Designing a minibinder against a bacterial cysteine methyltransferase

Target cysteine methyltransferase: MSFFKEVYRVVKKIPKGKVLSYGQVAAMLGNPRAARQVGWALNGLQKSEKGMTETPWWRVVNKVGYLSIRGDDPTVKFLQRELLEKEGIKVSEEMVVDMDVYGWRQ

Starting binder: MEEKIEEVKKENEELAEKLKKKGIKVRIFLLNIGPPIKIKKKVGGWLVFAIDFADMSDEEKLKELEEIKEDLEKLLQ

Co-folded model of the target and the binder:
């Protein structure tokens, strides 16, 4: 199974109302140094309608809780915030989630 | 009914492309995994629609897609 598909499998395990960092996802895959590659896998979902509709990519943030997902326009980061807030996760005006409150302890 | 749902999805993407040629930026996110959302909002010069279909019947999905279509057609006028 490809590394990207393994990332998607782990991300699907993140419960509603909780988040992980890219590094935490990488660590769950046995590759704690692969946070950048986790980011690449999640950015790859933007190129796939099925991936965007079936994987809770919005539940992954950076290690300080910043919504760091990248795109050519602001709409994906906006959608990430909206989805997190619909799950009861507070996102600051600076696009930061409190990892002490919302971080998933798996 | 699934064929009609896919037809309206394609019509909405075509309408969004026509609007883009007129300088009106539209983004449509269709999700099937999450908490229920229905969003219509302007963000950074984009008009954004986002809908999660996970708990919807085919009739409900079609209704939501037709509502987006109506909004896009009004913008083209």
């Amino acid at each position: 199974m490809s590394f990207f598909k393994e990332v998607y499998r782990v991300v699907k395990k993140i419960p509603k109302g909780k988040v992980l960092s890219y590094g935490q996802v990488a660590a769950m895959l046995g590759n704690p140094r692969a946070a950048r590659q986790v980011g690449w896998a999640l950015n790859g979902l933007q190129k796939s309608e099925k991936g965007m509709t079936e994987t809770p990519w919005w539940r992954v943030v950076n290690k300080v809780g910043y919504l760091s997902i990248r795109g050519d326009d602001p709409t994906v980061k906006f959608l990430q915030r909206e989805l997190l807030e619909k799950e009861g996760i507070k996102v600051s005006e600076e696009m930061v989630v409190d990892m002490d409150v919302y971080g998933w302890r798996q | 009914m699934e064929e009609k749902i896919e037809e309206v999805k394609k019509e909405n993407e075509e309408l969004a492309e026509k609007l883009k040629k007129k300088g009106i930026k539209v983004r449509i996110f269709l999700l099937n995994i999450g908490p229920p959302i229905k969003i219509k909002k302007k963000v950074g010069g984009w008009l954004v629609f986002a809908i999660d279909f996970a708990d919807m019947s085919d009739e409900e999905k079609l209704k939501e897609l037709e509502e987006i279509k109506e909004d896009l057609e009004k913008l083209l006028q």

All the structures and binding effects described here came from computational prediction, with none measured in a laboratory.

1. We began with I39M, on the binder's second strand, where isoleucine rested against the target's F78 and E82. Predicted affinity after this mutation was essentially unchanged. Methionine kept F78 but let go of E82, which suggested that a flexible hydrophobic side chain could serve about as well here. The starting binder remained the working design.

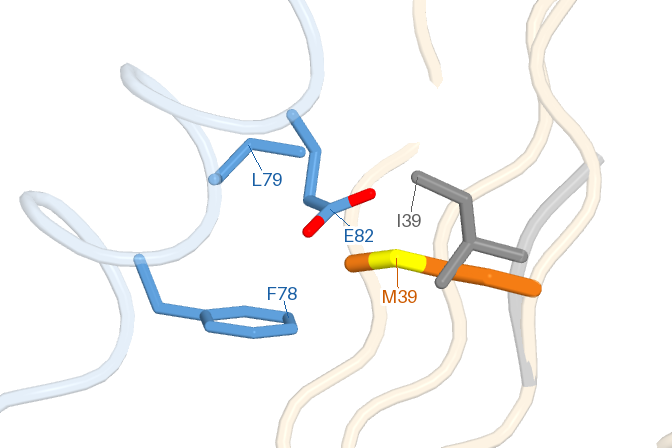
I39M near target F78, L79 and E82, with the old side chain in gray, the new one in orange and target residues in blue. Only one of the repeated predictions is pictured each time, with dashes for its possible hydrogen bonds; some don't hold up in repeat predictions, and the text doesn't count them.

2. The next candidate combined L31A and P35N. L31, on the first strand, touched the target's L83, while the loop residue P35 met its W58, K86 and E87. There was reason to expect weaker binding, and we kept the working design. The candidate could not be placed reliably on the target. Both mutations removed nonpolar surface, but either could have been responsible.

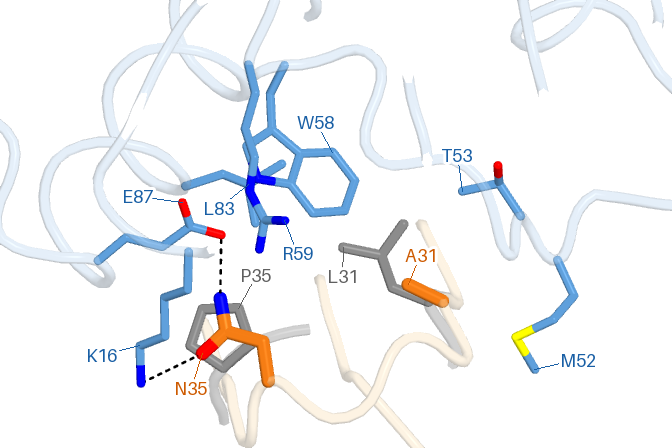
L31A and P35N near target M52, W58, L83 and E87.

3. F29M and L30I changed neighbors on the first strand. F29 lay against the target's M52, T75, V76 and L79, whereas L30 only grazed its T53. As a result of the pair, much predicted affinity was lost, and neither was kept. No trustworthy binding arrangement emerged. Losing the well-surrounded aromatic ring was the likelier cause, though this candidate could not separate the two.

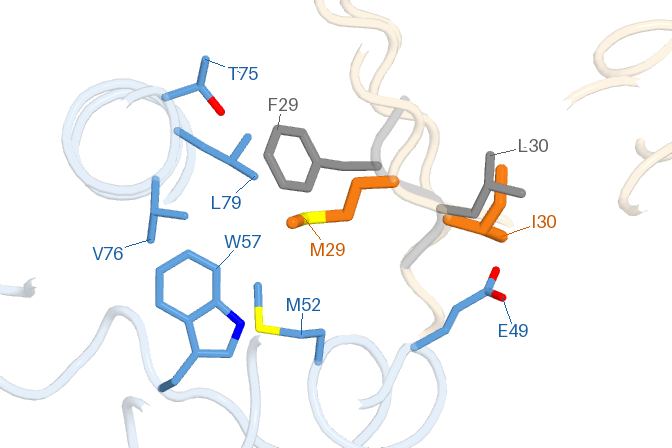
F29M and L30I near target E49, M52, T75, V76 and L79.

4. P35H, on its own, replaced the loop proline that met the target's W58, K86 and E87. It made predicted binding stronger, and this became the working design. Histidine lay against target L83 and E87 and hydrogen-bonded to E87, so a ring with a polar edge seemed to suit this partly charged patch. Nearby, binder L31 moved from target L83 to L79, I33 traded E54 for L83, and N32 lost its backbone-to-backbone hydrogen bond with T53.

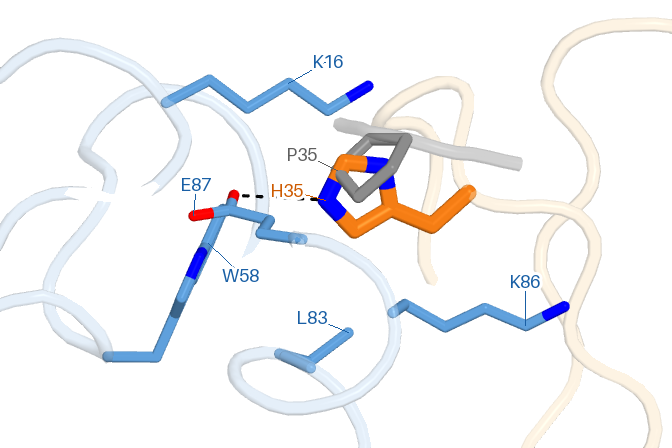
P35H near target W58, L83, K86 and E87.

5. F29M alone replaced the ring seated among the target's M52, T75, V76 and L79. Modelled affinity after this mutation was sharply reduced, so F29 stayed. Methionine reached T75 and L79 but missed M52 and V76. Being hydrophobic was apparently insufficient: a slender chain could not cover the site as a broad, flat ring did.

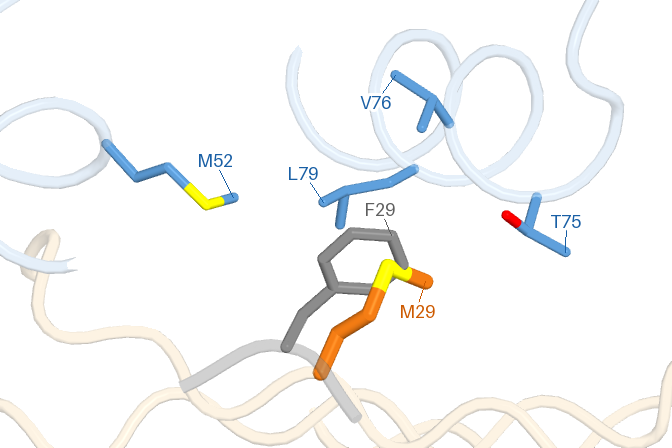
F29M near target M52, T75, V76 and L79.

6. K9R and L31N came together. K9, in the binder's first helix, formed a salt bridge with target E49, and L31 now touched target L79. There was reason to expect far weaker binding, and both were dropped. The prediction gave no dependable placement. Arginine preserved the positive charge, so suspicion fell more on putting a polar amide against a hydrophobic surface.

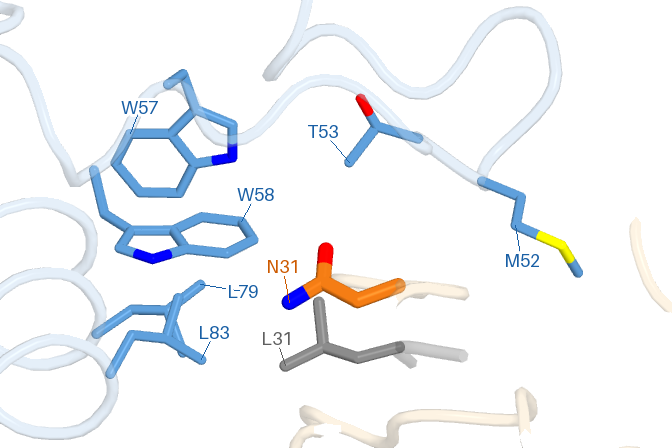
L31N near target M52, W58, L79 and L83.

7. This candidate paired F29D with I37V. F29 occupied the target's patch around M52 and L79, and I37, in the loop, leaned on its L83 and K86. Much of the computed affinity was lost, leaving the working design in place. The binder's position became uncertain. Burying a carboxylate among nonpolar groups is costly, which could explain the result, although the shorter valine might have contributed.

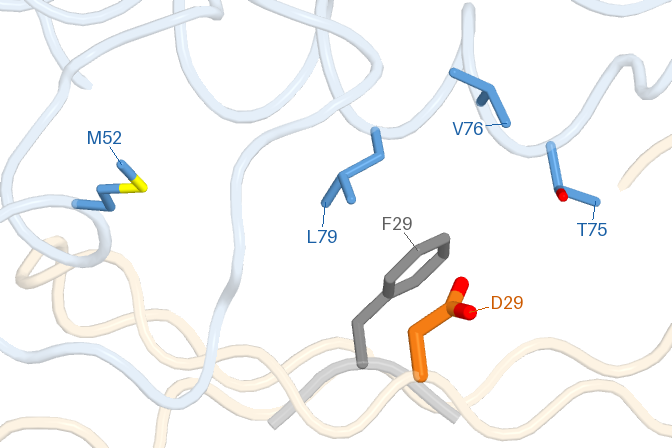
F29D near target M52, T75, V76 and L79.

8. R27N and I33S altered the first strand and the loop after it. R27 made a salt bridge with target D73 and both touched and hydrogen-bonded to T75; I33 contacted target T53, W58 and L83. The pair made predicted binding little different and was not adopted. N27 hydrogen-bonded to D73 and T75, while S33 retained only W58. Neutral hydrogen bonds could apparently stand in for the salt bridge, unless the two mutations offset each other.

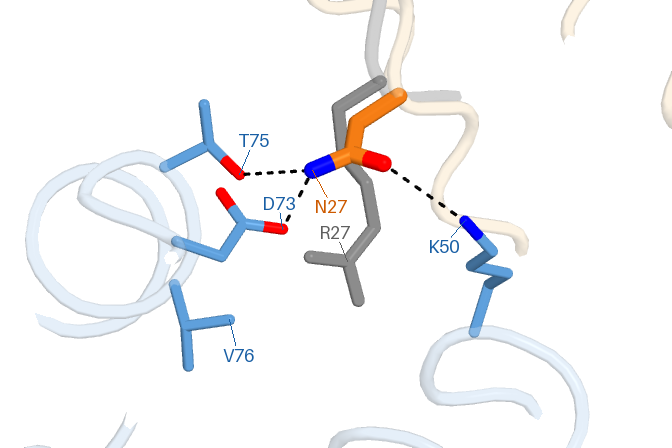
R27N near target D73, T75 and V76.

9. Next came P36L and F49Y. The loop residue P36 had a backbone hydrogen bond to target K86, and F49, on the third strand, had no consistent target contact. Predicted affinity after these mutations improved, and both entered the working design. L36 merely brushed K86, and Y49 still lacked a steady partner. Elsewhere, binder L30 gained target E49, L31 exchanged L79 for M52, and I33 lost L83. The mutated residues' own contacts did not explain the gain.

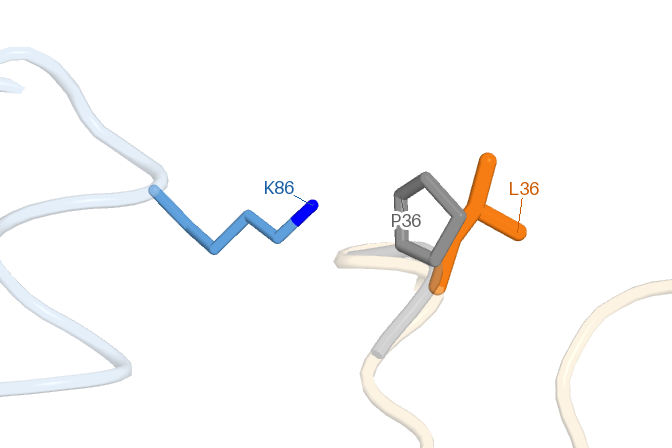
P36L near target K86.

10. F29D was then combined with L36I. F29 still sat among the target's M52, T75, V76 and L79, while L36 scarcely reached its K86. There was reason to expect much weaker binding, and neither mutation was carried forward. Again the complex could not be modelled with confidence. The same result with a different, conservative partner mutation pointed toward the aspartate.

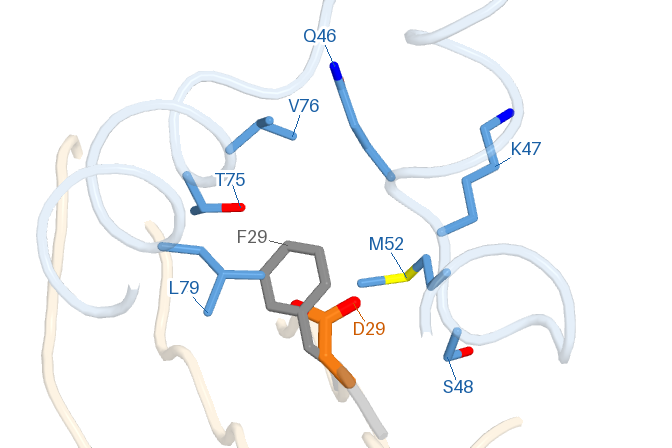
F29D near target M52, T75, V76 and L79.

11. H35F and F53L changed two binder loop positions. H35 touched the target's L83, K86 and E87 and hydrogen-bonded to E87; F53 only skimmed its E49. As a result of the pair, predicted affinity was gained, giving a new working design. F35 gave up the hydrogen bond but kept those neighbors and added W58. L53 remained marginal, and binder I37 lost target L83. Broader nonpolar contact at position 35 was a plausible reason, though F53L might have shared the credit.

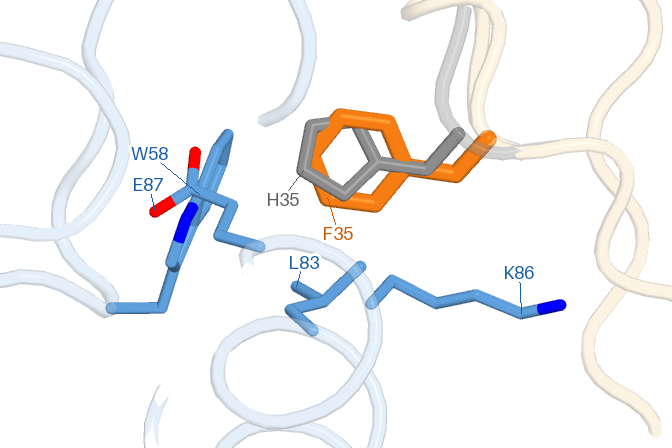
H35F near target W58, L83, K86 and E87.

12. We then examined N32S with V43N. N32, in the loop, lay against target T53 and had a backbone hydrogen bond with it; V43, on the second strand, touched target F78. These mutations made predicted binding far weaker and were set aside. No reliable complex was obtained. Serine might have unsettled the loop, or asparagine might have been a poor partner for the aromatic ring.

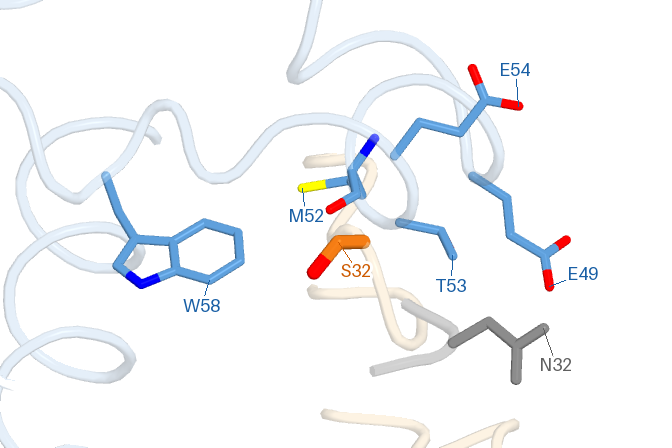
N32S, laid onto the earlier design's pose, near target M52, T53 and E54.

13. W46T and A50Y both lay on the third strand. W46 covered the target's P74 and T75, and A50 just reached its L79. Computed affinity after these mutations was greatly reduced, so the working design stood. The binding arrangement was unresolved. Threonine offered much less surface than tryptophan, while tyrosine may have crowded a spot suited to alanine.

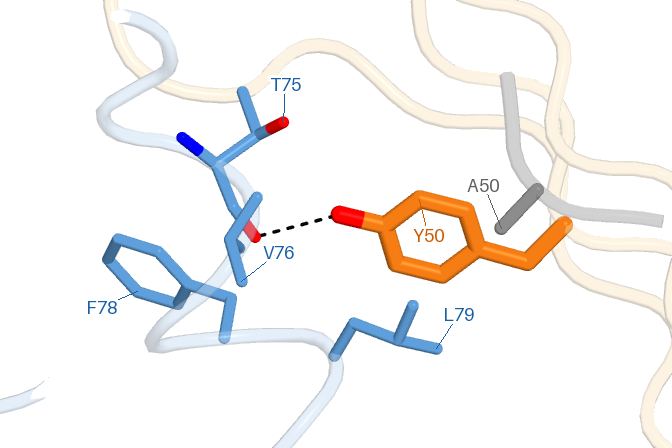
A50Y near target T75, F78 and L79.

14. F29Y and L31F enlarged the first-strand side chains facing the target: F29 at its M52, T75, V76 and L79, and L31 at its M52 and L83. There was reason to expect far weaker binding, and both were discarded. Y29 kept M52 and L79 and hydrogen-bonded to T75, but lost V76. F31 met T53, L79 and L83. Binder I37 regained L83, while N32 lost its backbone hydrogen bond to T53. The extra bulk may have disturbed a close fit.

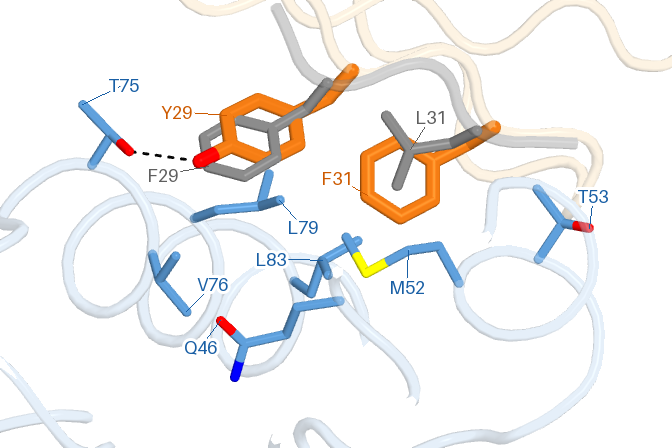
F29Y and L31F near target M52, T53, T75, V76, L79 and L83.

15. L30Y was paired with N32S. L30 rested on target E49, and N32 held target T53 through side contact and a backbone hydrogen bond. A large share of predicted affinity was lost, and we retained neither. The binder had no convincing position. This repeat setback with N32S suggested that asparagine supported the loop, but serine was never tried alone.

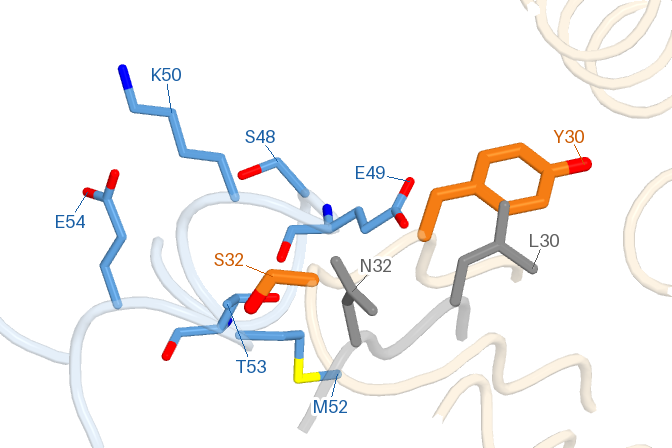
L30Y and N32S, laid onto the earlier design's pose, near target E49, M52 and T53.

16. A50L and L53F altered binder residues that made only glancing contact, with target L79 and E49 respectively. They made modelled binding weaker, and the working design was kept. L50 now pressed against L79 and E82, F53 still hardly met E49, and binder L31 lost target L83. Leucine may have nudged the sheet out of position, or the restored phenylalanine may have undone part of the earlier gain.

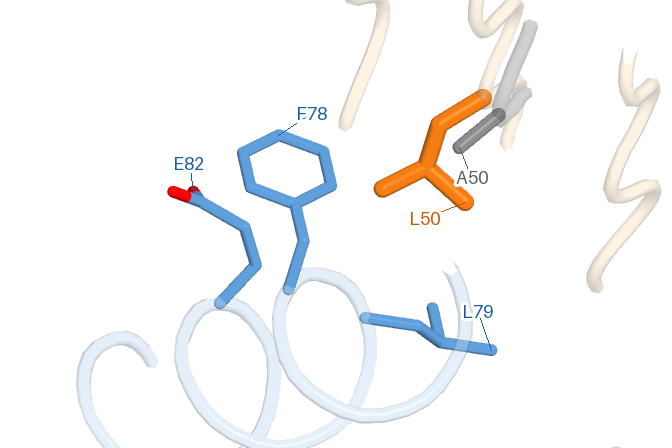
A50L near target F78, L79 and E82.

17. This candidate carried F29I and V48N. F29 filled its usual site around target M52 and L79, and V48, on the third strand, touched target T75 and F78. Predicted affinity after these mutations fell steeply, and neither was adopted. The binder shifted, with I29 meeting target Q46 and L79 and N48 meeting L79. Binder L30 left E49 for M52 and a backbone-to-backbone hydrogen bond with T53, and L31 gained W58. However, K9 lost its salt bridge to E49 and R27 no longer lay against T75. The original side chains had probably helped fix the binder's orientation.

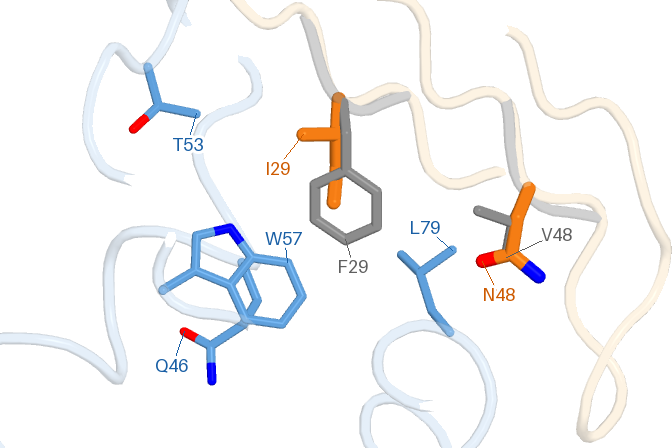
F29I and V48N, with the old binder laid onto the new pose, near target Q46, T53, W57 and L79.

18. I33E and V48L changed the loop residue touching target T53 and W58 and the strand residue touching target T75 and F78. There was reason to expect much weaker binding, so the working design stayed. The candidate could not be positioned with any certainty. Since serine at 33 had been tolerated alongside R27N, the likelier problems were glutamate's charge or leucine's extra length at 48.

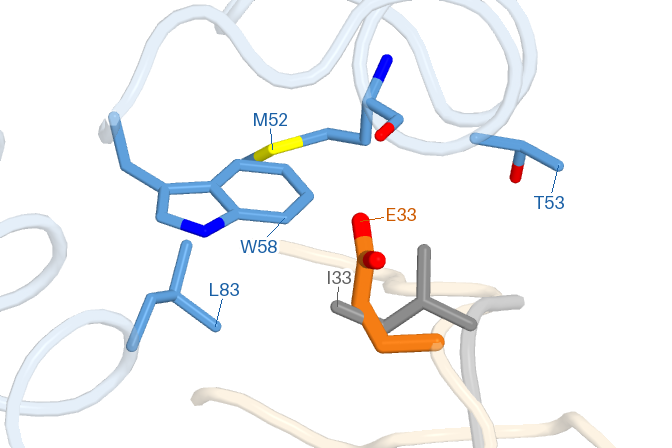
I33E, laid onto the earlier design's pose, near target M52, T53, W58 and L83.

The best design overall was candidate 11, carrying P35F, P36L, F49Y and F53L relative to the start. It was predicted to bind far better than the starting binder, with a confidently modelled interface.

Final binder: MEEKIEEVKKENEELAEKLKKKGIKVRIFLLNIGFLIKIKKKVGGWLVYAIDLADMSDEEKLKELEEIKEDLEKLLQ

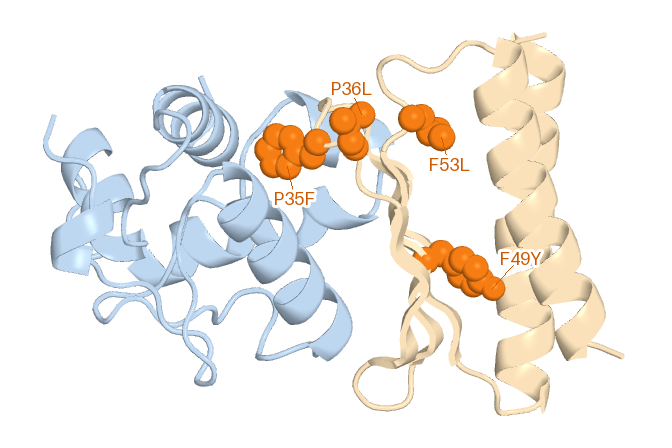
The final complex, with the target in pale blue, the binder in pale orange and side chains that differ from the start as orange spheres.

The predictions favored a hydrophobic sheet face laid against the target's helices. Its clearest requirement was phenylalanine at binder position 29, against target M52, T75, V76 and L79. They also favored leucine at 31, beside target M52 and L83, and a ring at 35: histidine helped by itself, and phenylalanine, reaching target W58, L83, K86 and E87, featured in the best design.

Around these, binder I39, K41, V43 and V48 covered target F78, W46 covered P74 and T75, and N32 held T53. At the edges, binder K9 and R27 paired with the acidic target residues E49 and D73. Methionine at 39 appeared tolerable, as did asparagine at 27 together with serine at 33.

Above all, the predictions argued against replacing F29. On evidence from paired mutations only, they also disfavored shrinking or enlarging L31, making 31, 43 or 48 polar, putting serine at 32 or negative charge at 33, shrinking W46, and adding bulk at 48 or 50. What they favored was a close nonpolar fit, for which new contacts elsewhere did not reliably compensate.